Researcher: The target is a glutathione S-transferase N-terminal domain-containing protein from Neisseriaceae.

Target sequence: MKDFTLYTVPQSRGGMVLWMLEECGADYDTVVLSYDSVKSLDYLAVNPMGKVPALKHRGQVLTESAAIVTYLAEQFPEKNLIPAVGSEERGQYYR

Starting antibody Fv: VH: QVQLQQPGAELVKPGASVKLSCKASGYTFTNSGMHWVKQRPGRGLEWIGRIFTRSGSTAYNEKFKSKATLTVDKPSSTAYMALSSLTSADSAVYYCARHDPFSLNAMDYWGQGTTLTVSS VL: QAVVTQESALTTSPGETVTLTCRSSTGAVTEGNAANWVQEKPDHLFTGLIGGTSNRIPGVPARFSGSLIGDKAALTITGGQTEDEAIYFCALKYNKVFVFGGGTKLTVL

Predicted structure:
Amino acid sequence: MKDFTLYTVPQSRGGMVLWMLEECGADYDTVVLSYDSVKSLDYLAVNPMGKVPALKHRGQVLTESAAIVTYLAEQFPEKNLIPAVGSEERGQYYR
Amino acid sequence: QVQLQQPGAELVKPGASVKLSCKASGYTFTNSGMHWVKQRPGRGLEWIGRIFTRSGSTAYNEKFKSKATLTVDKPSSTAYMALSSLTSADSAVYYCARHDPFSLNAMDYWGQGTTLTVSS
Amino acid sequence: QAVVTQESALTTSPGETVTLTCRSSTGAVTEGNAANWVQEKPDHLFTGLIGGTSNRIPGVPARFSGSLIGDKAALTITGGQTEDEAIYFCALKYNKVFVFGGGTKLTVL
């Protein structure tokens, strides 16, 4: 079993989470969903809100892409990734 | 326009080392990775390794761990692959290819390749 | 070591649909294998088509689609065109490493 499982759809904010997982060198699986799959009983058991991205780690499920990437950066502090994620992404959202 | 610029050719002697370059333009270099791929005639494609450009995180094909070293220079948006102890088996075309996690870990854009000839 | 296997050659005609497959020696291909499809045209011109099994890379024609069919990754070209004559490689991700298939030469007659 991998340390992390990312639930995402193509061409979505889940790409930020994939980027962070790869930069961290994390051990992860990816579950790629569709509009129908996010409504499935199997996925709703993972994330009752039926939204993506979601990240499963140590039995907990985290949602919201910005929160997930911050969490990952904190899990790998030696990679020094927090400034890159926070400053550029948050600057865009202020506008 | 995403572009990956590689020198067309390198000629080196057996036993030497070489450092191949891949200069990226048209995108944010530090939000991506770079793959390196070997192609010899009749032998298809061999994946050598990849580097993620912000952290320097690498992964290598075990076959190439003692042969290849991947680095980046962020200010120049350039990825490098150093190959050591060259032999005729290292004669090949070497490509860089962008790793785009936003496209679900695609190898989306490729350089035109550097033809490395190892000859005495 | 994982071995990735593709058809060595396939022939199609303009307007027809063709499906190329990509098999893993380790078992069924899953989304975790992040199946990639890459096109090689003459003079070493490589273009990424599909990443993450089904994600069509921006700018790639809509006739190219990726999927899982049974235990394999698949590239389907719907309504193929003469310029689609090329070699198609798949690559599968195993943990942090990738392995290429041998490539499929597609002829369009």

Modeller: All structures and effects on binding here are computed, based on a prediction model's assessment of the interface rather than on measurement.

Researcher: What happens with phenylalanine in place of H:Leu104 and histidine in place of L:Ala34?

Modeller: The modelled interaction gets stronger, so this mutant becomes the baseline. H: and L: mark the heavy and light chains, each numbered sequentially, and target residues have no prefix. In CDR-H3, leucine lies against Pro10 and Val32, while the broader phenyl ring also reaches Thr8, Leu18 and Thr30. In CDR-L1, alanine makes no lasting contact, whereas histidine meets Tyr28 and hydrogen-bonds to Thr30. Both plausibly fill vacant space along the target's strands, though their contributions cannot be separated.

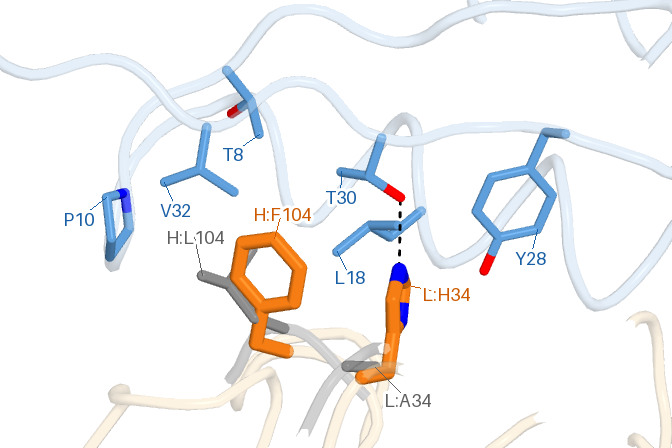
Phenylalanine at H:104 and histidine at L:34 near Pro10, Tyr28, Thr30 and Val32, with old side chains gray, new ones orange and target residues blue. Only one of the repeated predictions is pictured each time, with dashes for its possible hydrogen bonds; the text follows the consensus of the predictions, so the two can differ.

Researcher: How about glycine in place of H:Asn31, lysine in place of H:Ser32 and aspartate in place of L:Lys93?

Modeller: This mutant underperforms in silico. The two CDR-H1 positions only graze the target before and after. In CDR-L3, however, lysine forms a salt bridge with Glu22, and aspartate puts a negative charge beside that same carboxylate. Repulsion is the likeliest explanation.

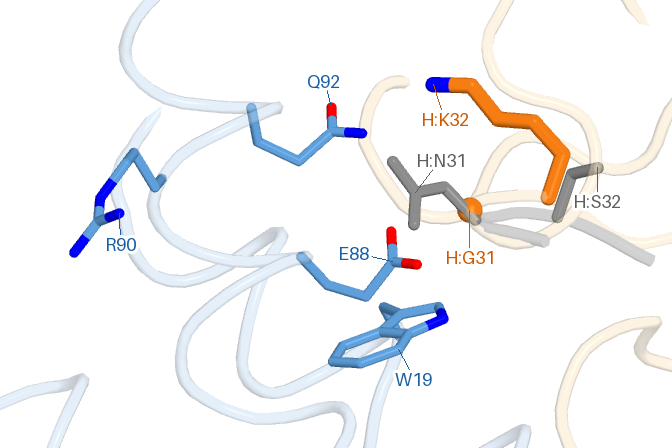
Glycine at H:31 and lysine at H:32, shown with Trp19, Glu88 and Arg90.

Researcher: And tyrosine in place of H:Ser57, with glycine in place of H:Arg98?

Modeller: It is far inferior by the score, and the antibody cannot be placed reliably. The CDR-H2 serine skims Glu22 through Gly25, where a large ring might not fit. The arginine has no persistent target contact, but it sits at the base of CDR-H3 and may support that loop.

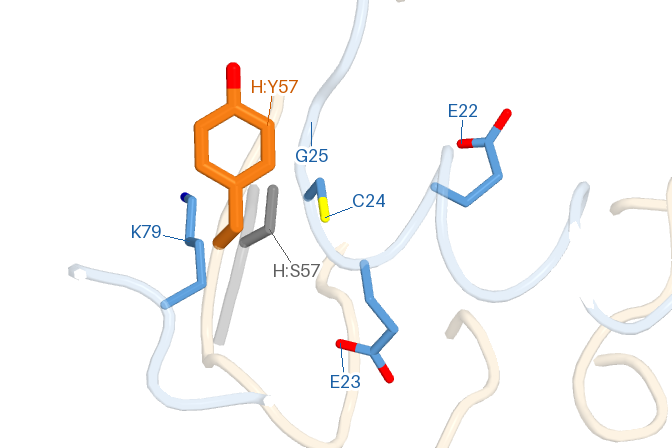
Tyrosine at H:57, laid onto the baseline pose, near Glu22, Glu23 and Gly25.

Researcher: What about glutamate in place of H:Ser55 and lysine in place of H:Ser57?

Modeller: The modelled interaction gets much weaker, with no dependable binding geometry. H:Ser55, in CDR-H2, hydrogen-bonds to both the side chain and backbone of Glu23. Glutamate would bring like charges together there, although the long lysine replacing a lightly contacting serine could also contribute.

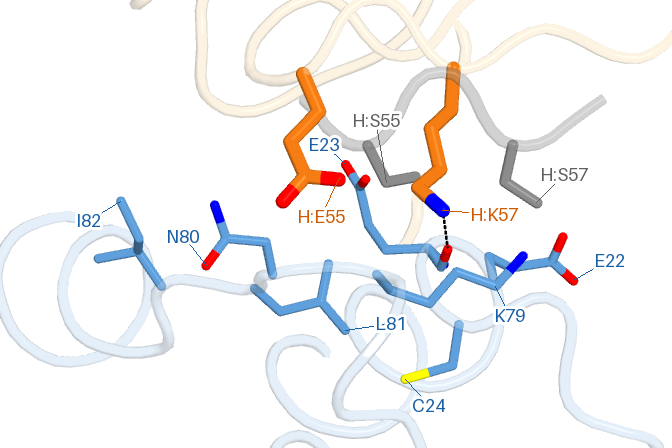
Glutamate at H:55 and lysine at H:57 near Glu22, Glu23 and Lys79.

Researcher: Suppose we have tyrosine in place of H:Phe102 and methionine in place of L:His34?

Modeller: That underperforms badly in silico, leaving the pose uncertain. The CDR-H3 phenylalanine rests on a helix at Gly15, Met16 and Trp19, a nonpolar surface that may not accommodate an added hydroxyl. Methionine also cannot reproduce the histidine's hydrogen bond to Thr30. Either could be responsible.

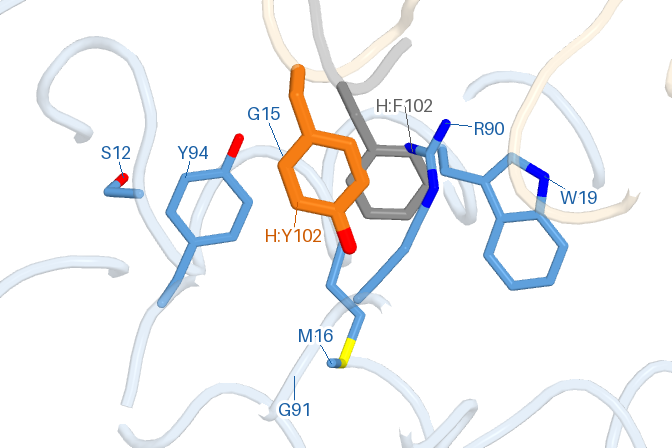
Tyrosine at H:102 with Gly15, Met16 and Trp19.

Researcher: What comes of aspartate in place of H:Ser55, asparagine in place of H:Ser57 and arginine in place of L:His34?

Modeller: By the score it is greatly inferior, and no trustworthy arrangement emerges. Again an acid replaces the serine that bonds to Glu23, consistent with repulsion. But H:57 also grows, and a long, charged arginine replaces the ring against Tyr28 and Thr30, so the cause remains open.

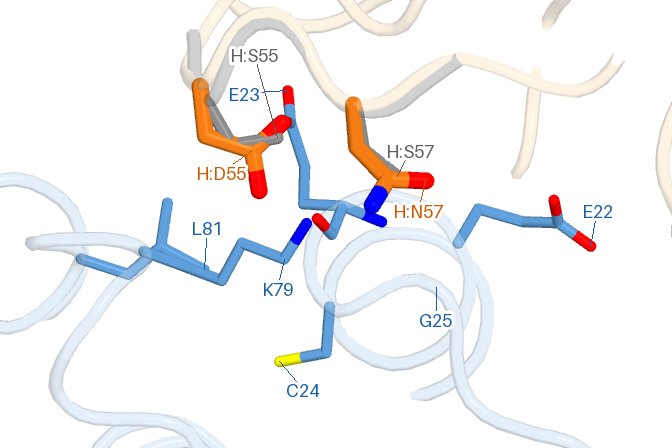
Aspartate at H:55 and asparagine at H:57, laid onto the baseline pose, near Glu22, Glu23 and Lys79.

Researcher: How does threonine in place of H:His99 fare, with glutamine in place of L:Asn55?

Modeller: The modelled interaction becomes far weaker. In CDR-H3, threonine trades a faint contact with Glu22 for one with Trp19. In CDR-L2, glutamine reaches Pro10 and the Gln11 backbone, where asparagine only brushes past. The antibody shifts, however, and H:Arg50 loses its salt bridge to Glu22 while H:Arg54 leaves Trp19 and Glu23. The local gains apparently fail to compensate.

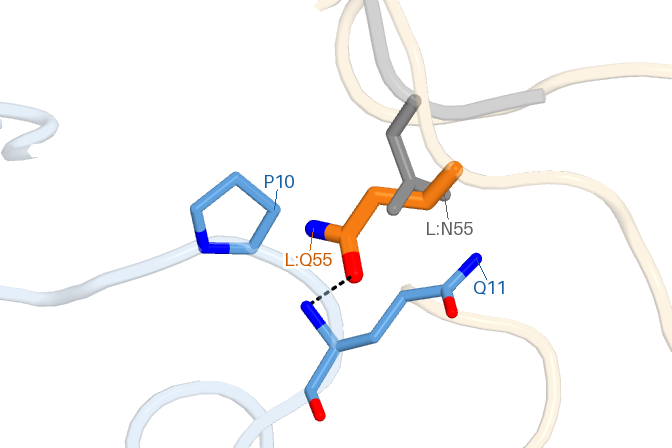
Glutamine at L:55 beside Pro10 and Gln11.

Researcher: Consider lysine in place of H:Asn31, glutamate in place of H:Phe102 and isoleucine in place of L:Glu31.

Modeller: In silico it underperforms severely, with no credible docking. H:Asn31 is peripheral, and L:Glu31, in CDR-L1, leans on Val32. My main suspect is H:102, where a carboxylate would replace a ring on the nonpolar Gly15, Met16 and Trp19 patch.

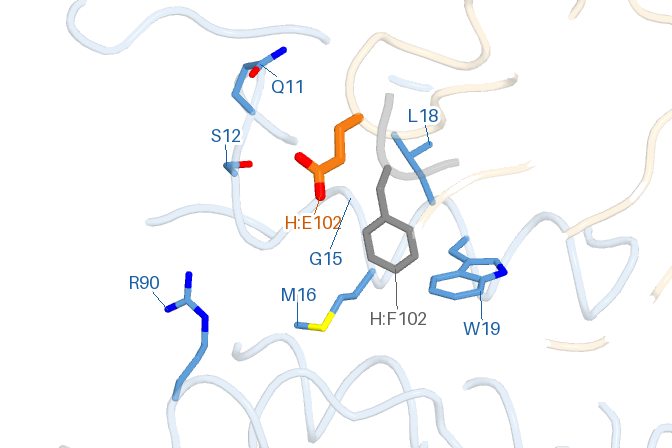
Glutamate at H:102 with Gly15, Met16 and Trp19.

Researcher: What about isoleucine in place of H:Thr30 and tyrosine in place of L:Glu31?

Modeller: This one is much inferior by the score. Isoleucine loses the CDR-H1 threonine's slight contact with Trp19 and Glu23, while tyrosine meets Val32 just as glutamate does. The pose moves, adding CDR-L2 hydrogen bonds to Gln11 but pulling H:Arg50 off Glu22 and H:Arg54 off Trp19 and Glu23. The mutated residues' own contacts do little to explain it.

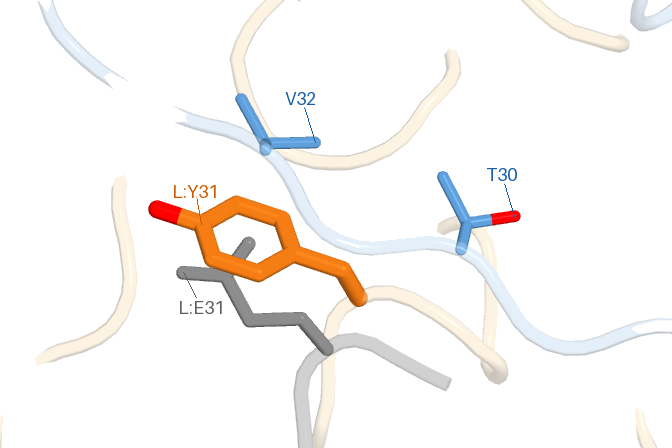
Tyrosine at L:31 near Thr30 and Val32.

Researcher: And asparagine in place of H:Arg54, with isoleucine in place of L:Lys96?

Modeller: The modelled interaction weakens. The CDR-H2 arginine spans Trp19, Leu81 and Ala84 and pairs with Glu88, whereas the short, neutral asparagine only skirts Ala84 through Gly86. Its neighbour H:Ser55 loses backbone hydrogen bonds with Glu23. In CDR-L3, isoleucine still touches Gly25 but cannot donate lysine's hydrogen bond. These losses seem to outweigh new H:Phe102 contacts with Gln11 and Ser12.

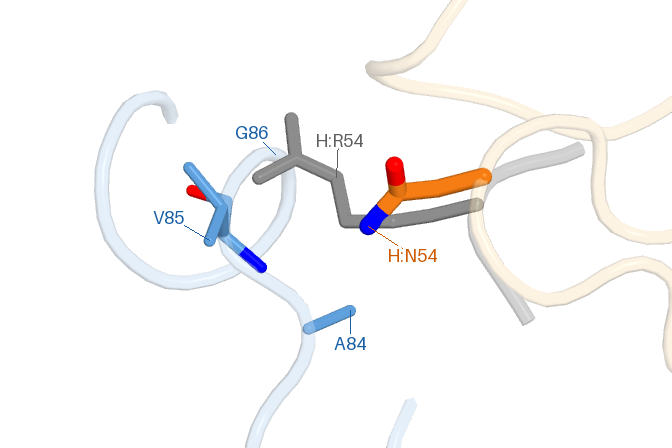
Asparagine at H:54 near Ala84, Val85 and Gly86, with the baseline antibody laid onto the new pose.

Researcher: What happens with phenylalanine in place of H:Pro101 and threonine in place of L:Glu31?

Modeller: It outperforms the baseline in silico, and both mutations carry forward. In CDR-H3, phenylalanine keeps proline's contacts with Leu18 and Trp19 and extends along the helix to Glu22. Threonine exchanges the Val32 contact for hydrogen bonds to Asp29 and the Thr30 backbone. As the pose shifts, H:Phe102 bonds to Gln11 through its backbone. The H:Arg50 salt bridge and the H:Arg54 bond to Glu23 disappear here too, so they are evidently dispensable in this arrangement.

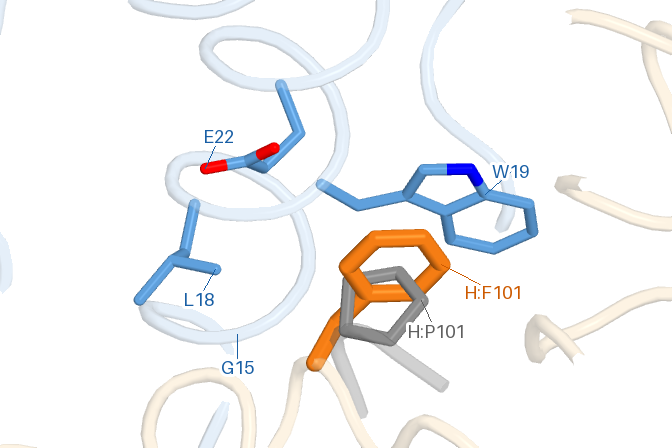
Phenylalanine at H:101 with Leu18, Trp19 and Glu22.

Researcher: How about leucine in place of H:Phe102 and phenylalanine in place of H:Ser103?

Modeller: The modelled interaction is much weaker. Leucine retains a backbone hydrogen bond with Gln11 but loses the ring's contacts with Ser12, Gly15 and Met16. Next door, phenylalanine touches Gln11 without serine's hydrogen bond. This suggests that hydrophobicity alone is insufficient at the CDR-H3 tip, where shape and polar pairing also seem to matter.

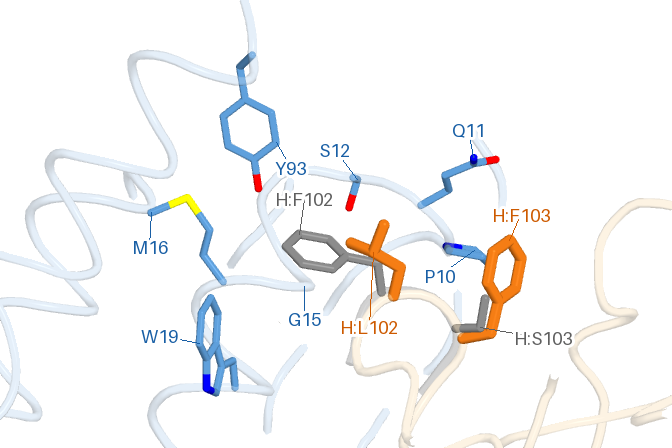
Leucine at H:102 and phenylalanine at H:103 near Gln11, Ser12, Gly15 and Met16.

Researcher: Take tyrosine in place of H:Ser55, alanine in place of H:Ser103 and glycine in place of L:Thr31.

Modeller: That mutant is inferior by the score. Tyrosine lies against Glu23 and bonds to the Leu81 backbone, while H:Ser57 takes over the hydrogen bond to Glu23. Alanine and glycine lack hydroxyls, however, so the bonds to Gln11, Asp29 and Thr30 vanish, probably costing more than tyrosine adds.

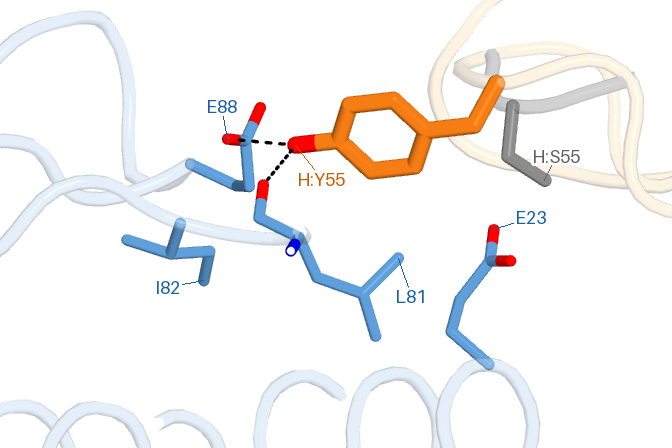
Tyrosine at H:55 near Glu23 and Leu81.

Researcher: What about tryptophan in place of H:Phe101 and methionine in place of L:Asn55?

Modeller: It underperforms the baseline in silico. Tryptophan reaches the same Leu18, Trp19 and Glu22, and methionine adds Gln11 to asparagine's contact with Pro10. Meanwhile H:Phe102 loses its packing against Gln11, and H:Phe104 leaves Val9. The extra bulk may nudge CDR-H3 out of position.

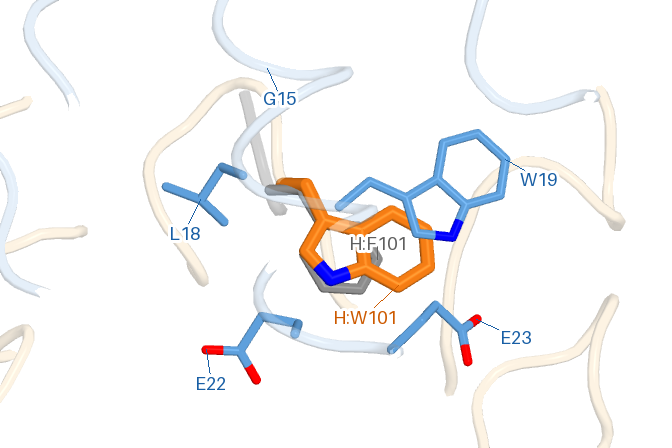
Tryptophan at H:101 with Leu18, Trp19 and Glu22.

Researcher: And tyrosine in place of H:Phe101, with tryptophan in place of L:Asn55?

Modeller: Here the modelled interaction gets weaker. Tyrosine preserves the ring's contacts and adds a hydrogen bond to Trp19, while tryptophan simply stays on Pro10. H:Phe102 loses Ser12 and L:Pro58 loses Gln11. Crowding is again plausible, but both mutants enlarge both positions, so neither site can be singled out.

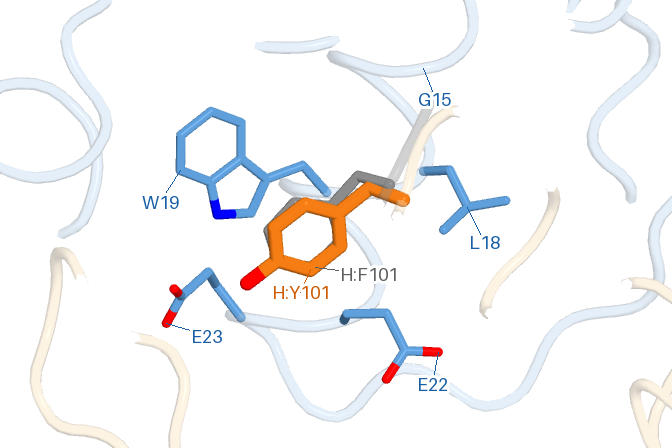
Tyrosine at H:101 with Leu18, Trp19 and Glu22.

Researcher: What follows from threonine in place of H:Asn31 and methionine in place of H:Arg54?

Modeller: The modelled interaction is essentially unchanged, and the baseline stays. Both positions keep their contact with Trp19. Threonine adds hydrogen bonds to Arg90, and methionine reaches Ala84. More contacts bring no clear benefit, and the positive charge at H:54 appears nonessential in this combination.

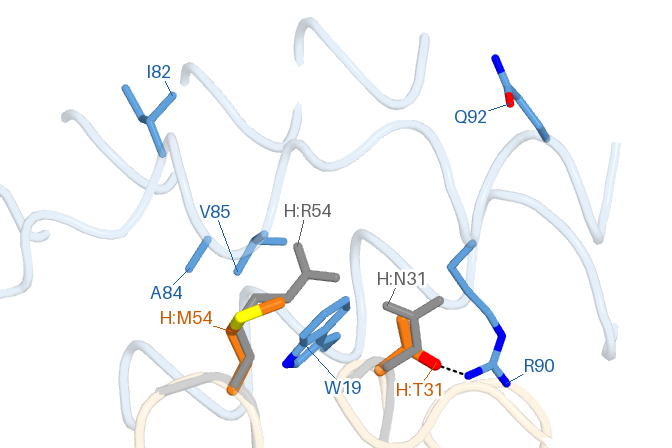
Threonine at H:31 and methionine at H:54 near Trp19, Ala84 and Arg90.

Researcher: How about proline in place of H:Ser55 and glutamine in place of L:Gly32?

Modeller: By the score, it is far inferior. In CDR-L1, glutamine keeps glycine's backbone bond to Asp29 and adds contact with Tyr28 and Asp29. Proline touches Glu23 but cannot donate a hydrogen bond, a role H:Ser57 picks up. These contacts hardly explain so large a drop, though proline may strain CDR-H2.

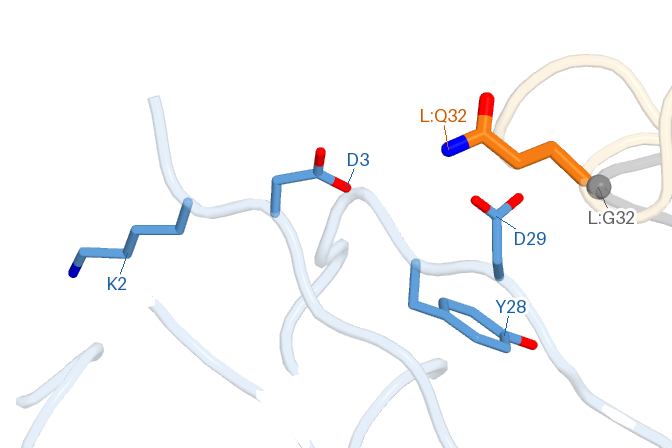
Glutamine at L:32 near Tyr28 and Asp29.

Researcher: What about arginine in place of H:Ser55, leucine in place of L:Gly32 and proline in place of L:Asn55?

Modeller: The modelled interaction gets stronger, and all three mutations are kept. Arginine turns serine's hydrogen bond with Glu23 into a salt bridge, lies against Leu81 and bonds to the Lys79 backbone. H:Ser57 also bonds to Glu23. Leucine gives up the backbone bond to Asp29 but rests against Lys2 and Asp29, and proline covers Val32 as well as Pro10. Charge pairing and added packing probably outweigh the losses, including the L:Thr31 bond to Thr30, although no mutation is isolated.

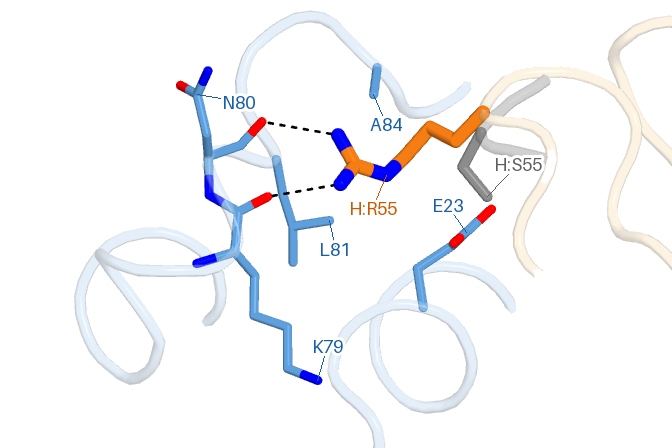
Arginine at H:55 with Glu23, Lys79 and Leu81.

Researcher: Which design is best overall?

Modeller: That last mutant, which is far superior to the starting antibody by the score and has a confidently predicted interface. It carries H:Arg55, H:Phe101, H:Phe104, L:Thr31, L:Leu32, L:His34 and L:Pro55.

Final sequence: VH: QVQLQQPGAELVKPGASVKLSCKASGYTFTNSGMHWVKQRPGRGLEWIGRIFTRRGSTAYNEKFKSKATLTVDKPSSTAYMALSSLTSADSAVYYCARHDFFSFNAMDYWGQGTTLTVSS VL: QAVVTQESALTTSPGETVTLTCRSSTGAVTTLNHANWVQEKPDHLFTGLIGGTSPRIPGVPARFSGSLIGDKAALTITGGQTEDEAIYFCALKYNKVFVFGGGTKLTVL

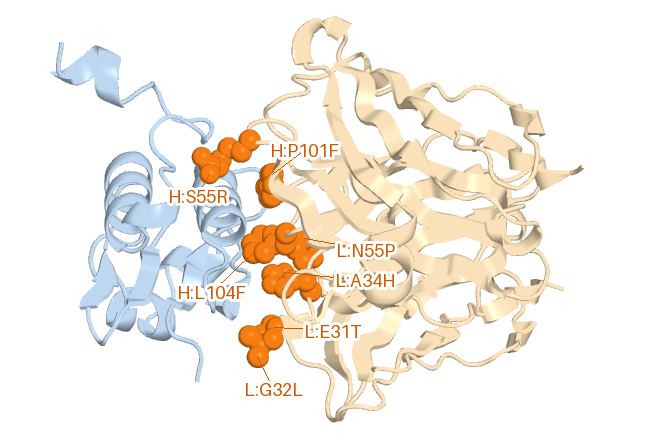
The final complex, with the target pale blue, the antibody pale orange and side chains that differ from the start as orange spheres.

Researcher: So what does this target want from a binder?

Modeller: The predictions favor an aromatic CDR-H3, with phenylalanine at H:101 against Leu18 and Trp19, at H:102 over Gly15 and Met16, and at H:104 between Pro10, Leu18 and the strands. They favor positive partners for the helix's acids, L:Lys93 for Glu22 and H:Arg55 for Glu23. Small polar side chains supply hydrogen bonds, from H:Ser103 to Gln11, H:Ser57 to Glu23, H:Asn105 to Glu22 and Tyr28, and L:Thr31 to Asp29. L:Leu32, L:His34 and L:Pro55 complete the packing along the strands and Pro10.

They disfavor acids facing Glu22 or Glu23, replacing H:Phe102, proline at H:55, removing the hydroxyls at H:103 and L:31, and enlarging H:101 beyond phenylalanine alongside a bulkier L:55. Because every mutant combines changes, these preferences are inferences about the combinations tried.